# Side-chain swaps in a minibinder for a transglutaminase-like protein

The target was a transglutaminase-like domain-containing protein from the DPANN group.

Target sequence, possibly a single domain: MNKIVKIFEKVQTIPYKVCKYDENEIDENIKCGDCRHKTYLLKKLYENEGIKVKKTLVVFDWADLPIPKKILDILEKTGTLFPHNILEIKIGNKWIKVDCSWDLKLKNAKFPITENWDGKSDTKQITEKKLKFFSPEEYVSKHKIKLVKEEAHKFASALNEFLDSFRK

Starting binder sequence: NDDLDEFYRSRIFDLFQRLQNLQYQAAYDPDADNEDEFDRVADELRRVAKKLLARKAERRKRQ

Structure prediction before any mutation:
């Protein structure tokens, strides 16, 4: 198993969880992370191996994931469109997309998880639907972006609890 | 020119990432008091995004 695949699988084992972000504390020993943490760690580890990486911000829809409607309904004012980090790595002359946001314990929840990755092709991404790579400028021109503190906290808490129910 | 477009793209990337971080901060910490900062960053992001989109539209007309 080559080192590119070993790094992917190591970061993939970290449970997805909305939690505090502090770049100075992100290393291989973090106990959980959201897409920011896992993308940052994956990028850092690949760069340490001399692999060229690039990061892009895109938008995904929580409604494209198998999340109970009552949890999605918390986002009444906020909406379900959220930013996500896409990481690409250069293998030979080819850029491939790699995403290990969803940990293997979420397999029974039917999240899009790459198993037995070959290290050569795009992995599954954060949703099974083709990501609309909304540029940030197009996204903000079409959507009123709003932070509703109560919705954000309630959604994160409910999401974390739901995901943990599959990790017993 | 292309330098100005790159300046706007870099600014948009930074602002959008800051919005993402503010949103997750509020999600993690129920005592976060960052809604006003979020609104200010969102307004600035929209303003810069409109400038870049207008430049792209103007360039498309000249072709």
């Amino acid at each position: 198993m080559n080192k590119i695949v070993k790094i992917f699988e190591k970061v993939q084992t970290i449970p997805y969880k909305v939690c505090k972000y502090d770049e100075n504390e992100i290393d291989e020993n973090i106990k959980c992370g959201d897409c920011r943490h896992k993308t940052y760690l994956l990028k850092k580890l690949y760069e340490n191996e001399g692999i060229k990486v690039k990061k892009t911000l895109v938008v995904f829809d929580w409604a494209d994931l198998p999340i109970p409607k009552k949890i999605l309904d918390i986002l009444e004012k906020t909406g379900t469109l959220f930013p996500h980090n896409i990481l690409e790595i250069k293998i030979g002359n080819k850029w491939i997309k790699v995403d290990c946001s969803w940990d293997l314990k979420l397999k029974n929840a039917k999240f899009p998880i790459t198993e037995n990755w070959d290290g050569k092709s795009d992995t599954k991404q954060i949703t099974e639907k083709k990501l609309k790579f909304f540029s940030p400028e197009e996204y903000v021109s079409k959507h009123k972006i709003k932070l509703v503190k109560e919705e954000a906290h309630k959604f994160a808490s409910a999401l974390n609890e739901f995901l943990d129910s599959f990790r017993k | 020119n292309d330098d100005l477009d790159e300046f706007y793209r870099s600014r948009i990337f930074d602002l959008f990432q800051r919005l993402q971080n503010l949103q997750y901060q509020a999600a993690y910490d129920p005592d976060a008091d960052n809604e006003d900062e979020f609104d200010r960053v969102a307004d600035e992001l929209r303003r810069v995004a409109k400038k870049l989109l207008a430049r792209k539209a103007e360039r498309r007309k000249r072709q």

All structures and binding effects described here were computed, not measured.

## The faces of the binder's two helices

In trial 1, Q23K+L45N+R46K+L52V was likely, relative to the starting sequence, detrimental to binding. In binder helix 1, position 23 moved from target Phe82 to Leu147. In helix 2, Asn45 and Lys46 lay against target Val140, and Val52 still met Glu137. Trading two leucines for residues that are smaller or polar, and less suited to a helix, may have been costly, but the four swaps could not be separated. The starting design remained the parent sequence, the best so far on which each trial was built.

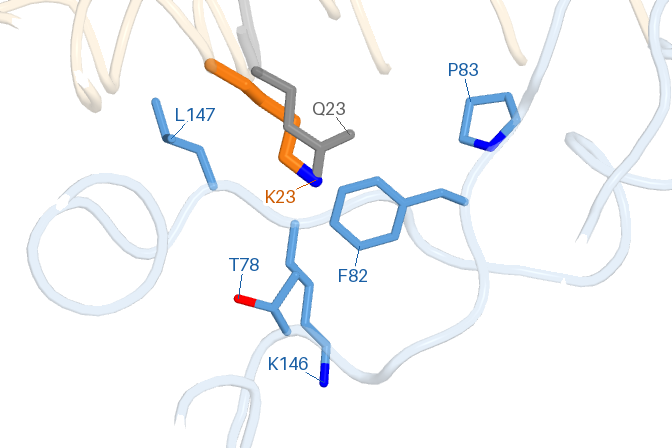
Q23K is shown near target Phe82 and Leu147, with the old side chain gray, the new one orange and target residues blue. Here and below, any dashes link polar atoms that lie close in one sampled model; the text counts only contacts that most of the models share.

In trial 2, F13D+F16T was predicted to be neutral for binding and was not kept. Binder Phe13 had rested on target Lys55 and Leu57, while Phe16 had covered Leu57, Pro83, Pro136 and Tyr139. Thr16 only grazed the target, but Asp13 formed a salt bridge with target Lys43, and binder Gln17 gained a hydrogen bond to the backbone of target Arg36. New polar contacts may have offset the lost aromatic packing.

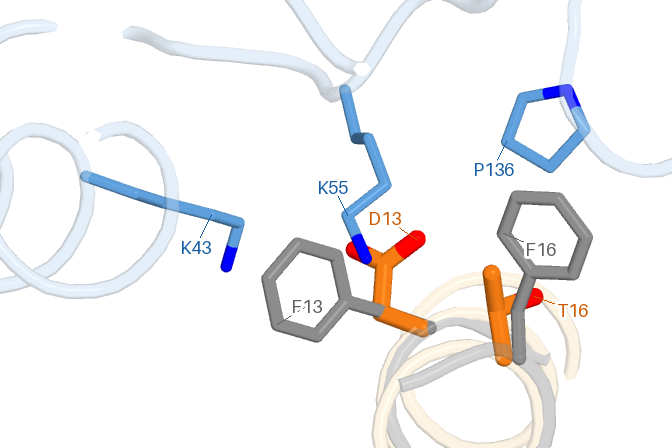
F13D+F16T is shown with target Lys43, Lys55 and Pro136, the old binder laid onto the new pose.

With N21P+E35K in trial 3, binding was likely to be poorer, so the parent sequence stayed. Binder Asn21 lost its hydrogen bond to target Arg36, and proline, lacking an amide hydrogen, probably strained helix 1. Binder Glu35 had lain along target Leu147 and Lys149 and hydrogen-bonded to the latter's backbone. Lys35 merely brushed Leu147 and put a positive charge near the target's lysine.

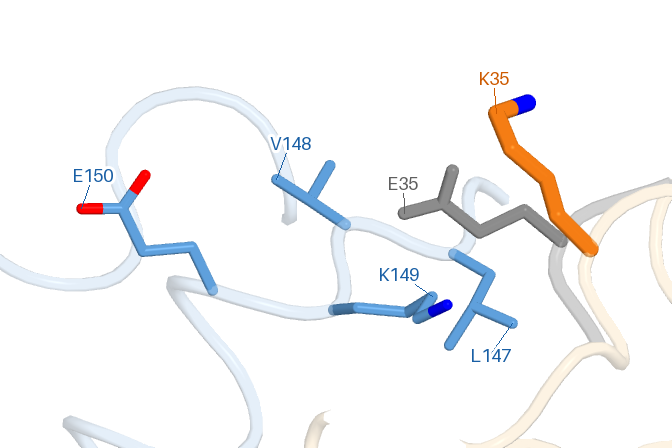
E35K is shown beside target Leu147, Val148 and Lys149.

In trial 4, L19F+L53A was likely detrimental to binding compared with the parent sequence and was dropped. Binder Phe19 reached beyond the leucine's partner, target Ile145, to Pro83 and Tyr139. Binder Ala53, however, no longer reached target Glu137. Losing that helix 2 contact may have outweighed the ring's added coverage.

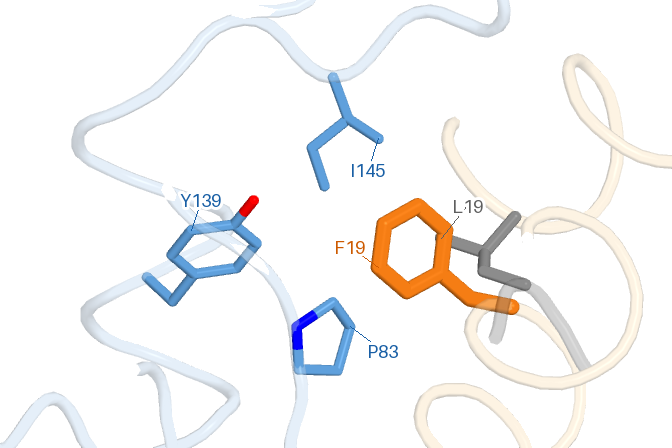
L19F is shown among target Pro83, Tyr139 and Ile145.

In trial 5, F13Y+A49P was predicted to harm binding and was also dropped. Binder Tyr13 kept target Leu57 but lost Lys55. Binder Pro49 still touched target Glu137, yet binder Leu52, Leu53 and Lys56 all lost their contacts with that glutamate. This pattern suggested that the proline had distorted helix 2.

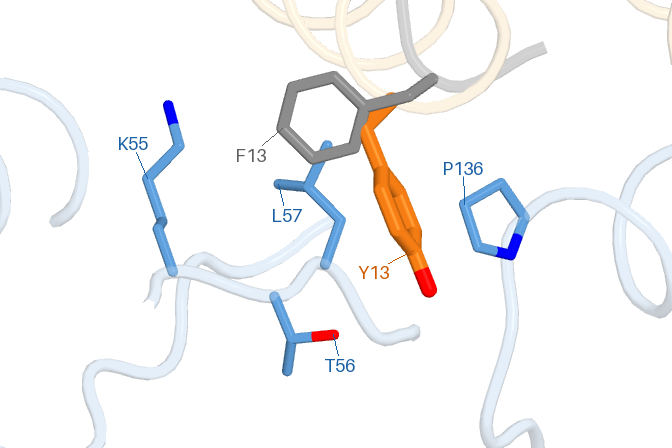
F13Y is shown near target Lys55 and Leu57.

With L19W+Q23F in trial 6, binding was likely to be comparable, and the parent sequence was retained. Binder Trp19 added target Pro83 and Tyr139 to the existing Ile145 contact, and binder Phe23 spread from target Phe82 to Thr78, Leu147 and Ala152. Meanwhile, binder Ile12 lost target Pro136 and binder Phe16 lost target Tyr139. The large rings seemed to redistribute the packing without improving it.

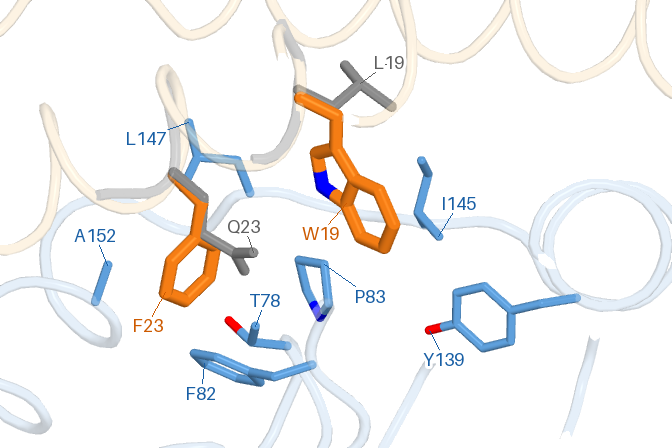
L19W+Q23F is shown with target Phe82, Pro83, Tyr139, Ile145 and Leu147.

## The target's Arg36 patch and the surface around its Pro136

In trial 7, D3P+Y28E was likely beneficial for binding relative to the parent sequence, and it took over that role. Binder position 3 made no lasting target contact with either residue, and proline is usually tolerated in a helix's first turn. At the other end of helix 1, Glu28 kept the tyrosine's contacts with target Cys19 and Lys20. It added hydrogen bonds to the backbone of target Lys20 and Tyr21 and a salt bridge to Arg36. An acid suited this basic patch and was the likelier contributor, although neither swap was tried alone.

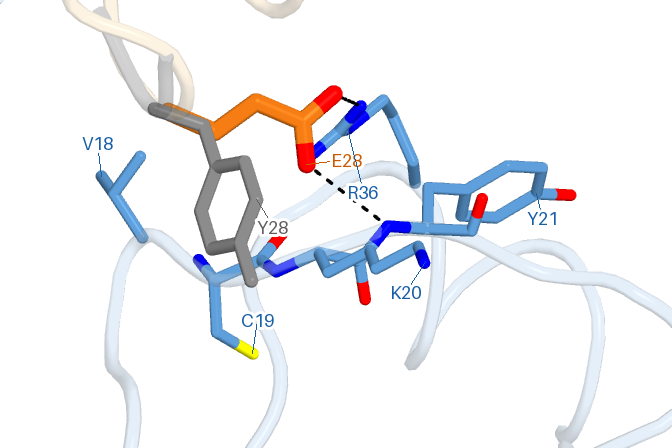
Y28E is shown with target Cys19, Lys20, Tyr21 and Arg36.

In trial 8, I12V+A42L was predicted to benefit binding and became the parent sequence. Binder Val12 sat on target Pro136 as isoleucine had. In helix 2, Ala42 had scarcely reached target Ile145, whereas Leu42 settled against both Ile145 and Val140. Binder Phe16 and Arg46 also gained contact with target Val140. Better filling of this hydrophobic surface plausibly explained the gain.

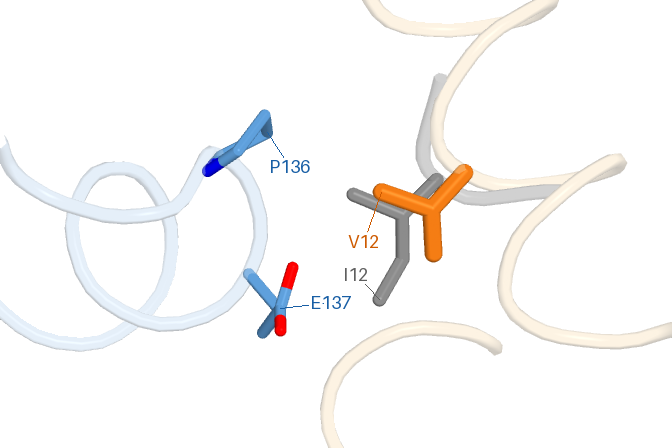
I12V is shown beside target Pro136 and Glu137.

With F13A+F16Y+Y24F+A32V in trial 9, binding was likely to be better, and all four swaps were carried forward. Binder Ala13 gave up target Lys55 and Leu57. Binder Tyr16 held target Leu57, Pro136 and Tyr139 but released Pro83 and Val140. Binder Phe24 kept only target Arg36 from the tyrosine's broader footprint, and loop residue Val32 lost the alanine's backbone hydrogen bond to target Lys149. Although binder Val12 gained target Glu137, contacts mostly thinned and did not explain the improvement.

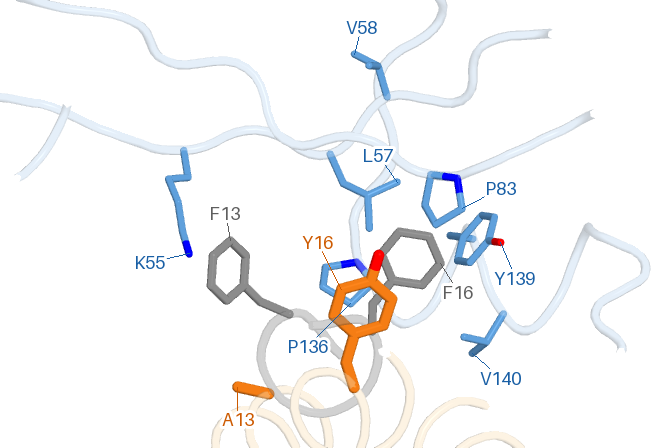
F13A+F16Y is shown with target Lys55, Leu57, Pro136 and Tyr139.

## Binder positions 16 and 17 and the ends of helix 2

In trial 10, Y16F+V32I+E35W+L52I was likely, relative to the parent sequence, strongly detrimental to binding and was discarded. Binder Phe16 added target Val59 and Pro83, while Ile32 and Ile52 made much the same contacts as their predecessors. Binder Trp35 still touched target Lys149 but lost the hydrogen bond to its backbone, along with Leu147 and Val148. A bulky ring may have fitted this loop poorly, and β-branched Ile52 may have weakened binder helix 2.

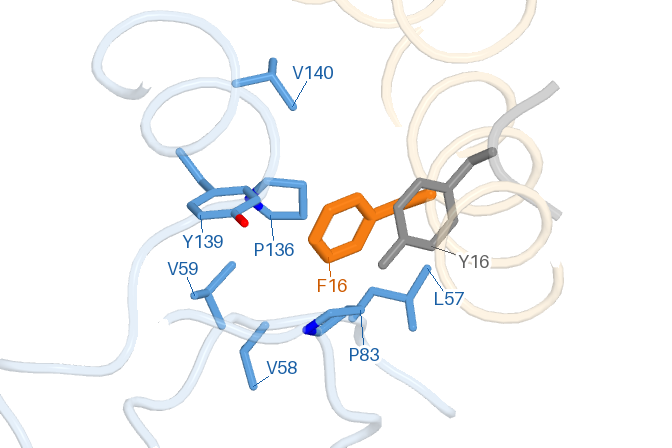
Y16F is shown among target Leu57, Val59, Pro83, Pro136 and Tyr139.

In trial 11, F7Y+Q17D was predicted to be neutral for binding and was not adopted. Binder position 7 stayed clear of the target. Binder Asp17 formed a salt bridge with target Lys55, where glutamine had made no stable contact. Such pairs often earn little, because both charges must give up some surrounding water.

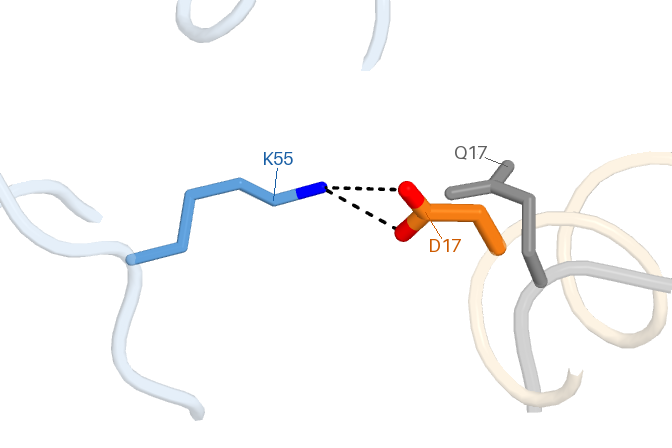
Q17D is shown with target Lys55.

With Y16F+A27V+E28L+K56E in trial 12, binding was likely to be comparable, leaving the parent sequence unchanged. Binder Phe16 kept the tyrosine's partners and added target Val140. Binder Val27, like alanine, touched target Ala152 and hydrogen-bonded through its backbone to His153. Binder Leu28 lay on target Cys19 and Lys20 without the salt bridge to Arg36, and binder Glu56 replaced a salt bridge to target Glu137 with a like-charge pairing. Neither bridge therefore appeared indispensable, though added nonpolar contact may have compensated.

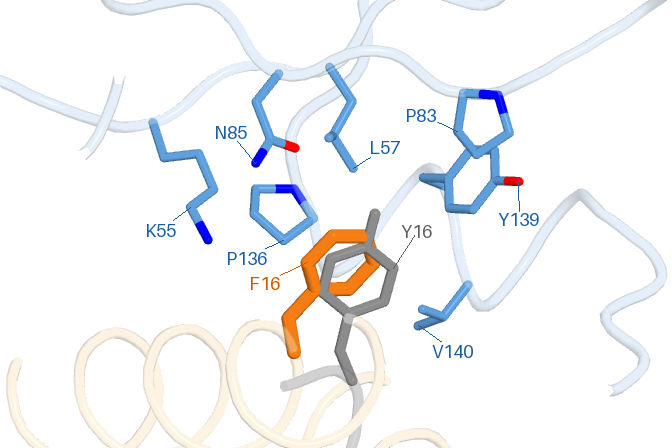
Y16F is shown with target Leu57, Pro136, Tyr139 and Val140.

In trial 13, D43A+K56L was likely to be very detrimental to binding compared with the parent sequence and was set aside. Binder position 43 had no persistent target contact before or after. Binder Leu56 lost the salt bridge and only skimmed target Glu137. Since glutamate had been tolerated at position 56, the lost bridge was an incomplete explanation. That site may prefer a long polar side chain, or Asp43 may have mattered within the binder.

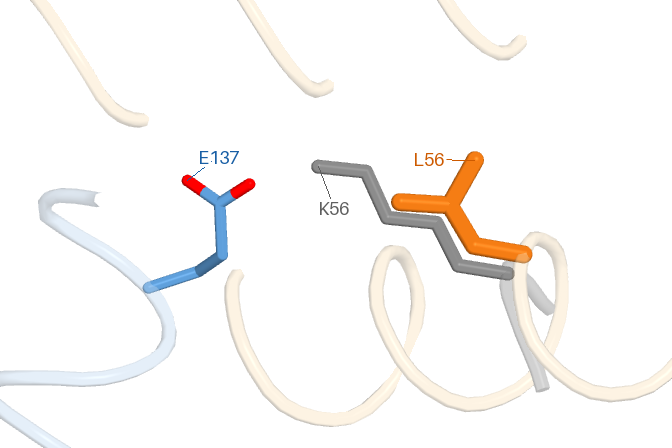
K56L is shown beside target Glu137.

## The binder's connecting loop and the helical surfaces flanking it

In trial 14, A27G+E28R+N34T+L45K was predicted to be severely detrimental to binding and was rejected. The complex could not be modelled reliably, so any explanation rested on the old contacts. Glycine removed the methyl group that binder Ala27 had set against target Ala152, and binder Arg28 would have faced target Lys20 and Arg36. Binder Lys45 put a charge where leucine had met target Val140, while binder Asn34 had been only marginally involved.

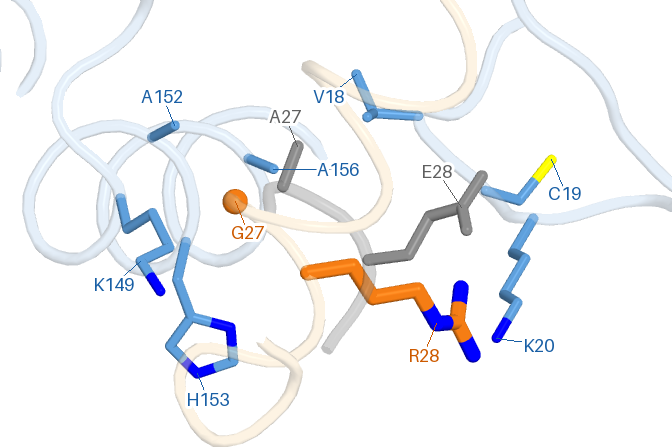
A27G+E28R is shown with target Lys20, Ala152 and His153.

With F24W+V32I+N34L+K56T in trial 15, binding was likely to be much poorer, and the parent sequence stood. Binder Trp24 added target Val18 to its Arg36 contact, binder Ile32 made a backbone hydrogen bond to target Lys149, and binder Leu34, like asparagine, only grazed target Leu147. Binder Thr56 lost target Glu137, as did binder Val12. A short, β-branched residue may have suited position 56 poorly, but Ile32 had also appeared in trial 10, so the cause stayed uncertain.

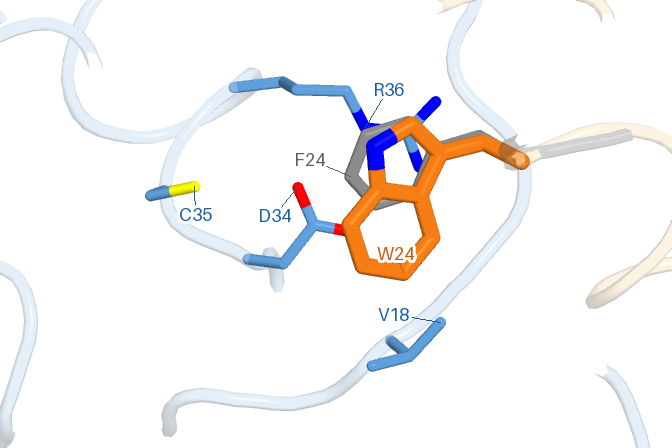
F24W is shown with target Val18, Asp34 and Arg36.

In trial 16, V12M+P30S was likely highly detrimental to binding relative to the parent sequence and was not kept. Binder Met12 extended beyond target Pro136 and Glu137 to Leu57 and Val140, while binder Tyr16 lost target Pro136 and Tyr139. In the loop, Ser30 lost the proline's contact with target His153. Methionine may have crowded its aromatic neighbor, and serine may have loosened the loop.

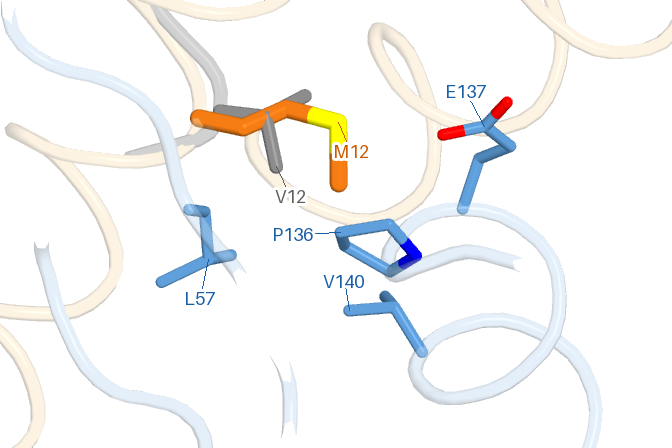
V12M is shown with target Leu57, Pro136, Glu137 and Val140, the old binder laid onto the new pose.

In trial 17, L42V+A49E was predicted to impair binding greatly and was discarded. Binder Val42 still touched target Ile145. Binder Glu49 hydrogen-bonded to target Ser141 and the backbone of Glu137, and reached Pro136. However, binder Val12 and Leu52 lost target Glu137, and binder Tyr16 lost target Pro136. A larger, acidic side chain beside the target's glutamate probably disturbed the surrounding fit despite its new hydrogen bonds.

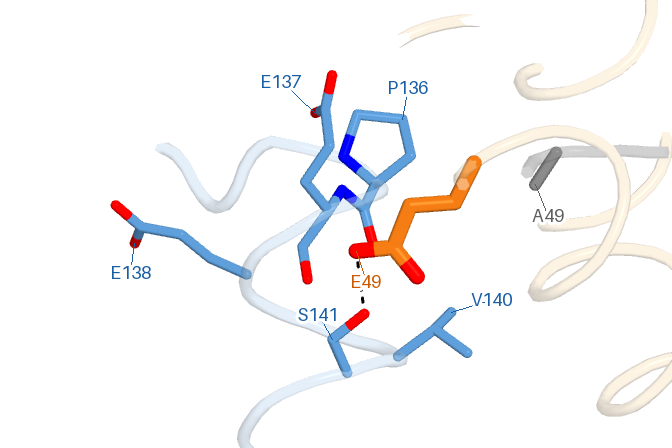
A49E is shown among target Pro136, Glu137 and Ser141.

With L19Y+F24Y+D29E+E35Q in trial 18, binding was likely to be comparable, and the swaps were not adopted. Binder Tyr19 made fuller contact with target Ile145, binder Tyr24 regained target Val18 and Asp34, and binder Glu29 formed a salt bridge with target Lys20. Binder Gln35 kept only target Leu147, losing the hydrogen bond to the backbone of Lys149. Gains and losses apparently balanced.

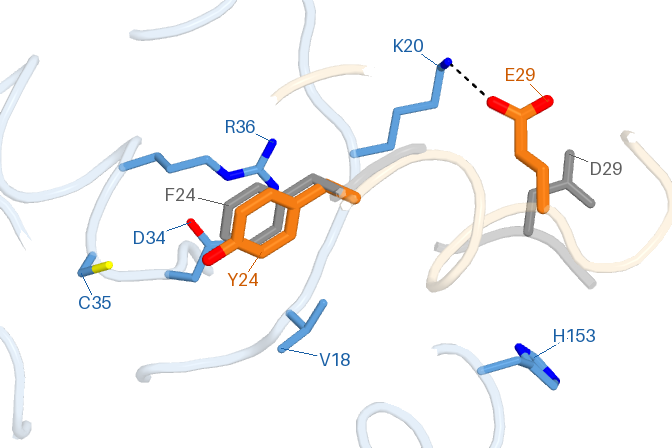
F24Y+D29E is shown with target Val18, Lys20, Asp34 and Arg36.

## The whole interface

The best design came from trial 9 and carried D3P+I12V+F13A+F16Y+Y24F+Y28E+A32V+A42L. It was predicted to bind far better than the starting design, with a confidently modelled interface.

Final binder sequence: NDPLDEFYRSRVADLYQRLQNLQFQAAEDPDVDNEDEFDRVLDELRRVAKKLLARKAERRKRQ

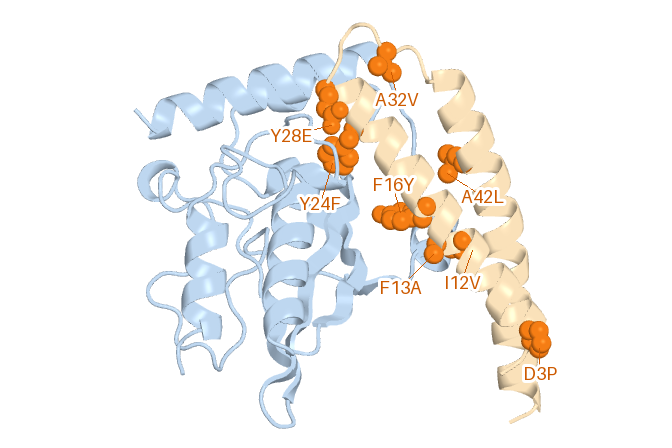
The final complex is shown with the target pale blue, the binder pale orange and side chains that differ from the start as orange spheres.

Because swaps always came in groups, the preferences at single positions remained inferences. In binder helix 1, the predictions favored a compact hydrophobic residue at 12 against target Pro136, and an aromatic ring at 16 over target Leu57, Pro136 and Tyr139. They also favored a ring at 24 against target Arg36, alanine or valine at 27 beside target Ala152, and glutamate at 28 facing target Lys20 and Arg36, although leucine was tolerated there. In the loop, the favored designs kept Pro30 against target His153.

In binder helix 2, the predictions favored glutamate at 35 along target Leu147 to Lys149, with glutamine tolerated, and Phe38, Leu42 and Leu45 over the target's hydrophobic Val140, Ile145 and Leu147. Binder Arg46 added hydrogen bonds to the backbone of target Val140 and His143. Around target Glu137, the favored arrangement was a small Ala49, leucines at 52 and 53, and a long polar residue such as lysine at 56.

The predictions argued against mid-helix prolines, positive charges at binder positions 28 and 35, polar replacements for Leu45, and extra bulk at 12, 35 or 49. Added contacts alone did not reliably improve predicted binding, particularly when neighboring residues lost theirs.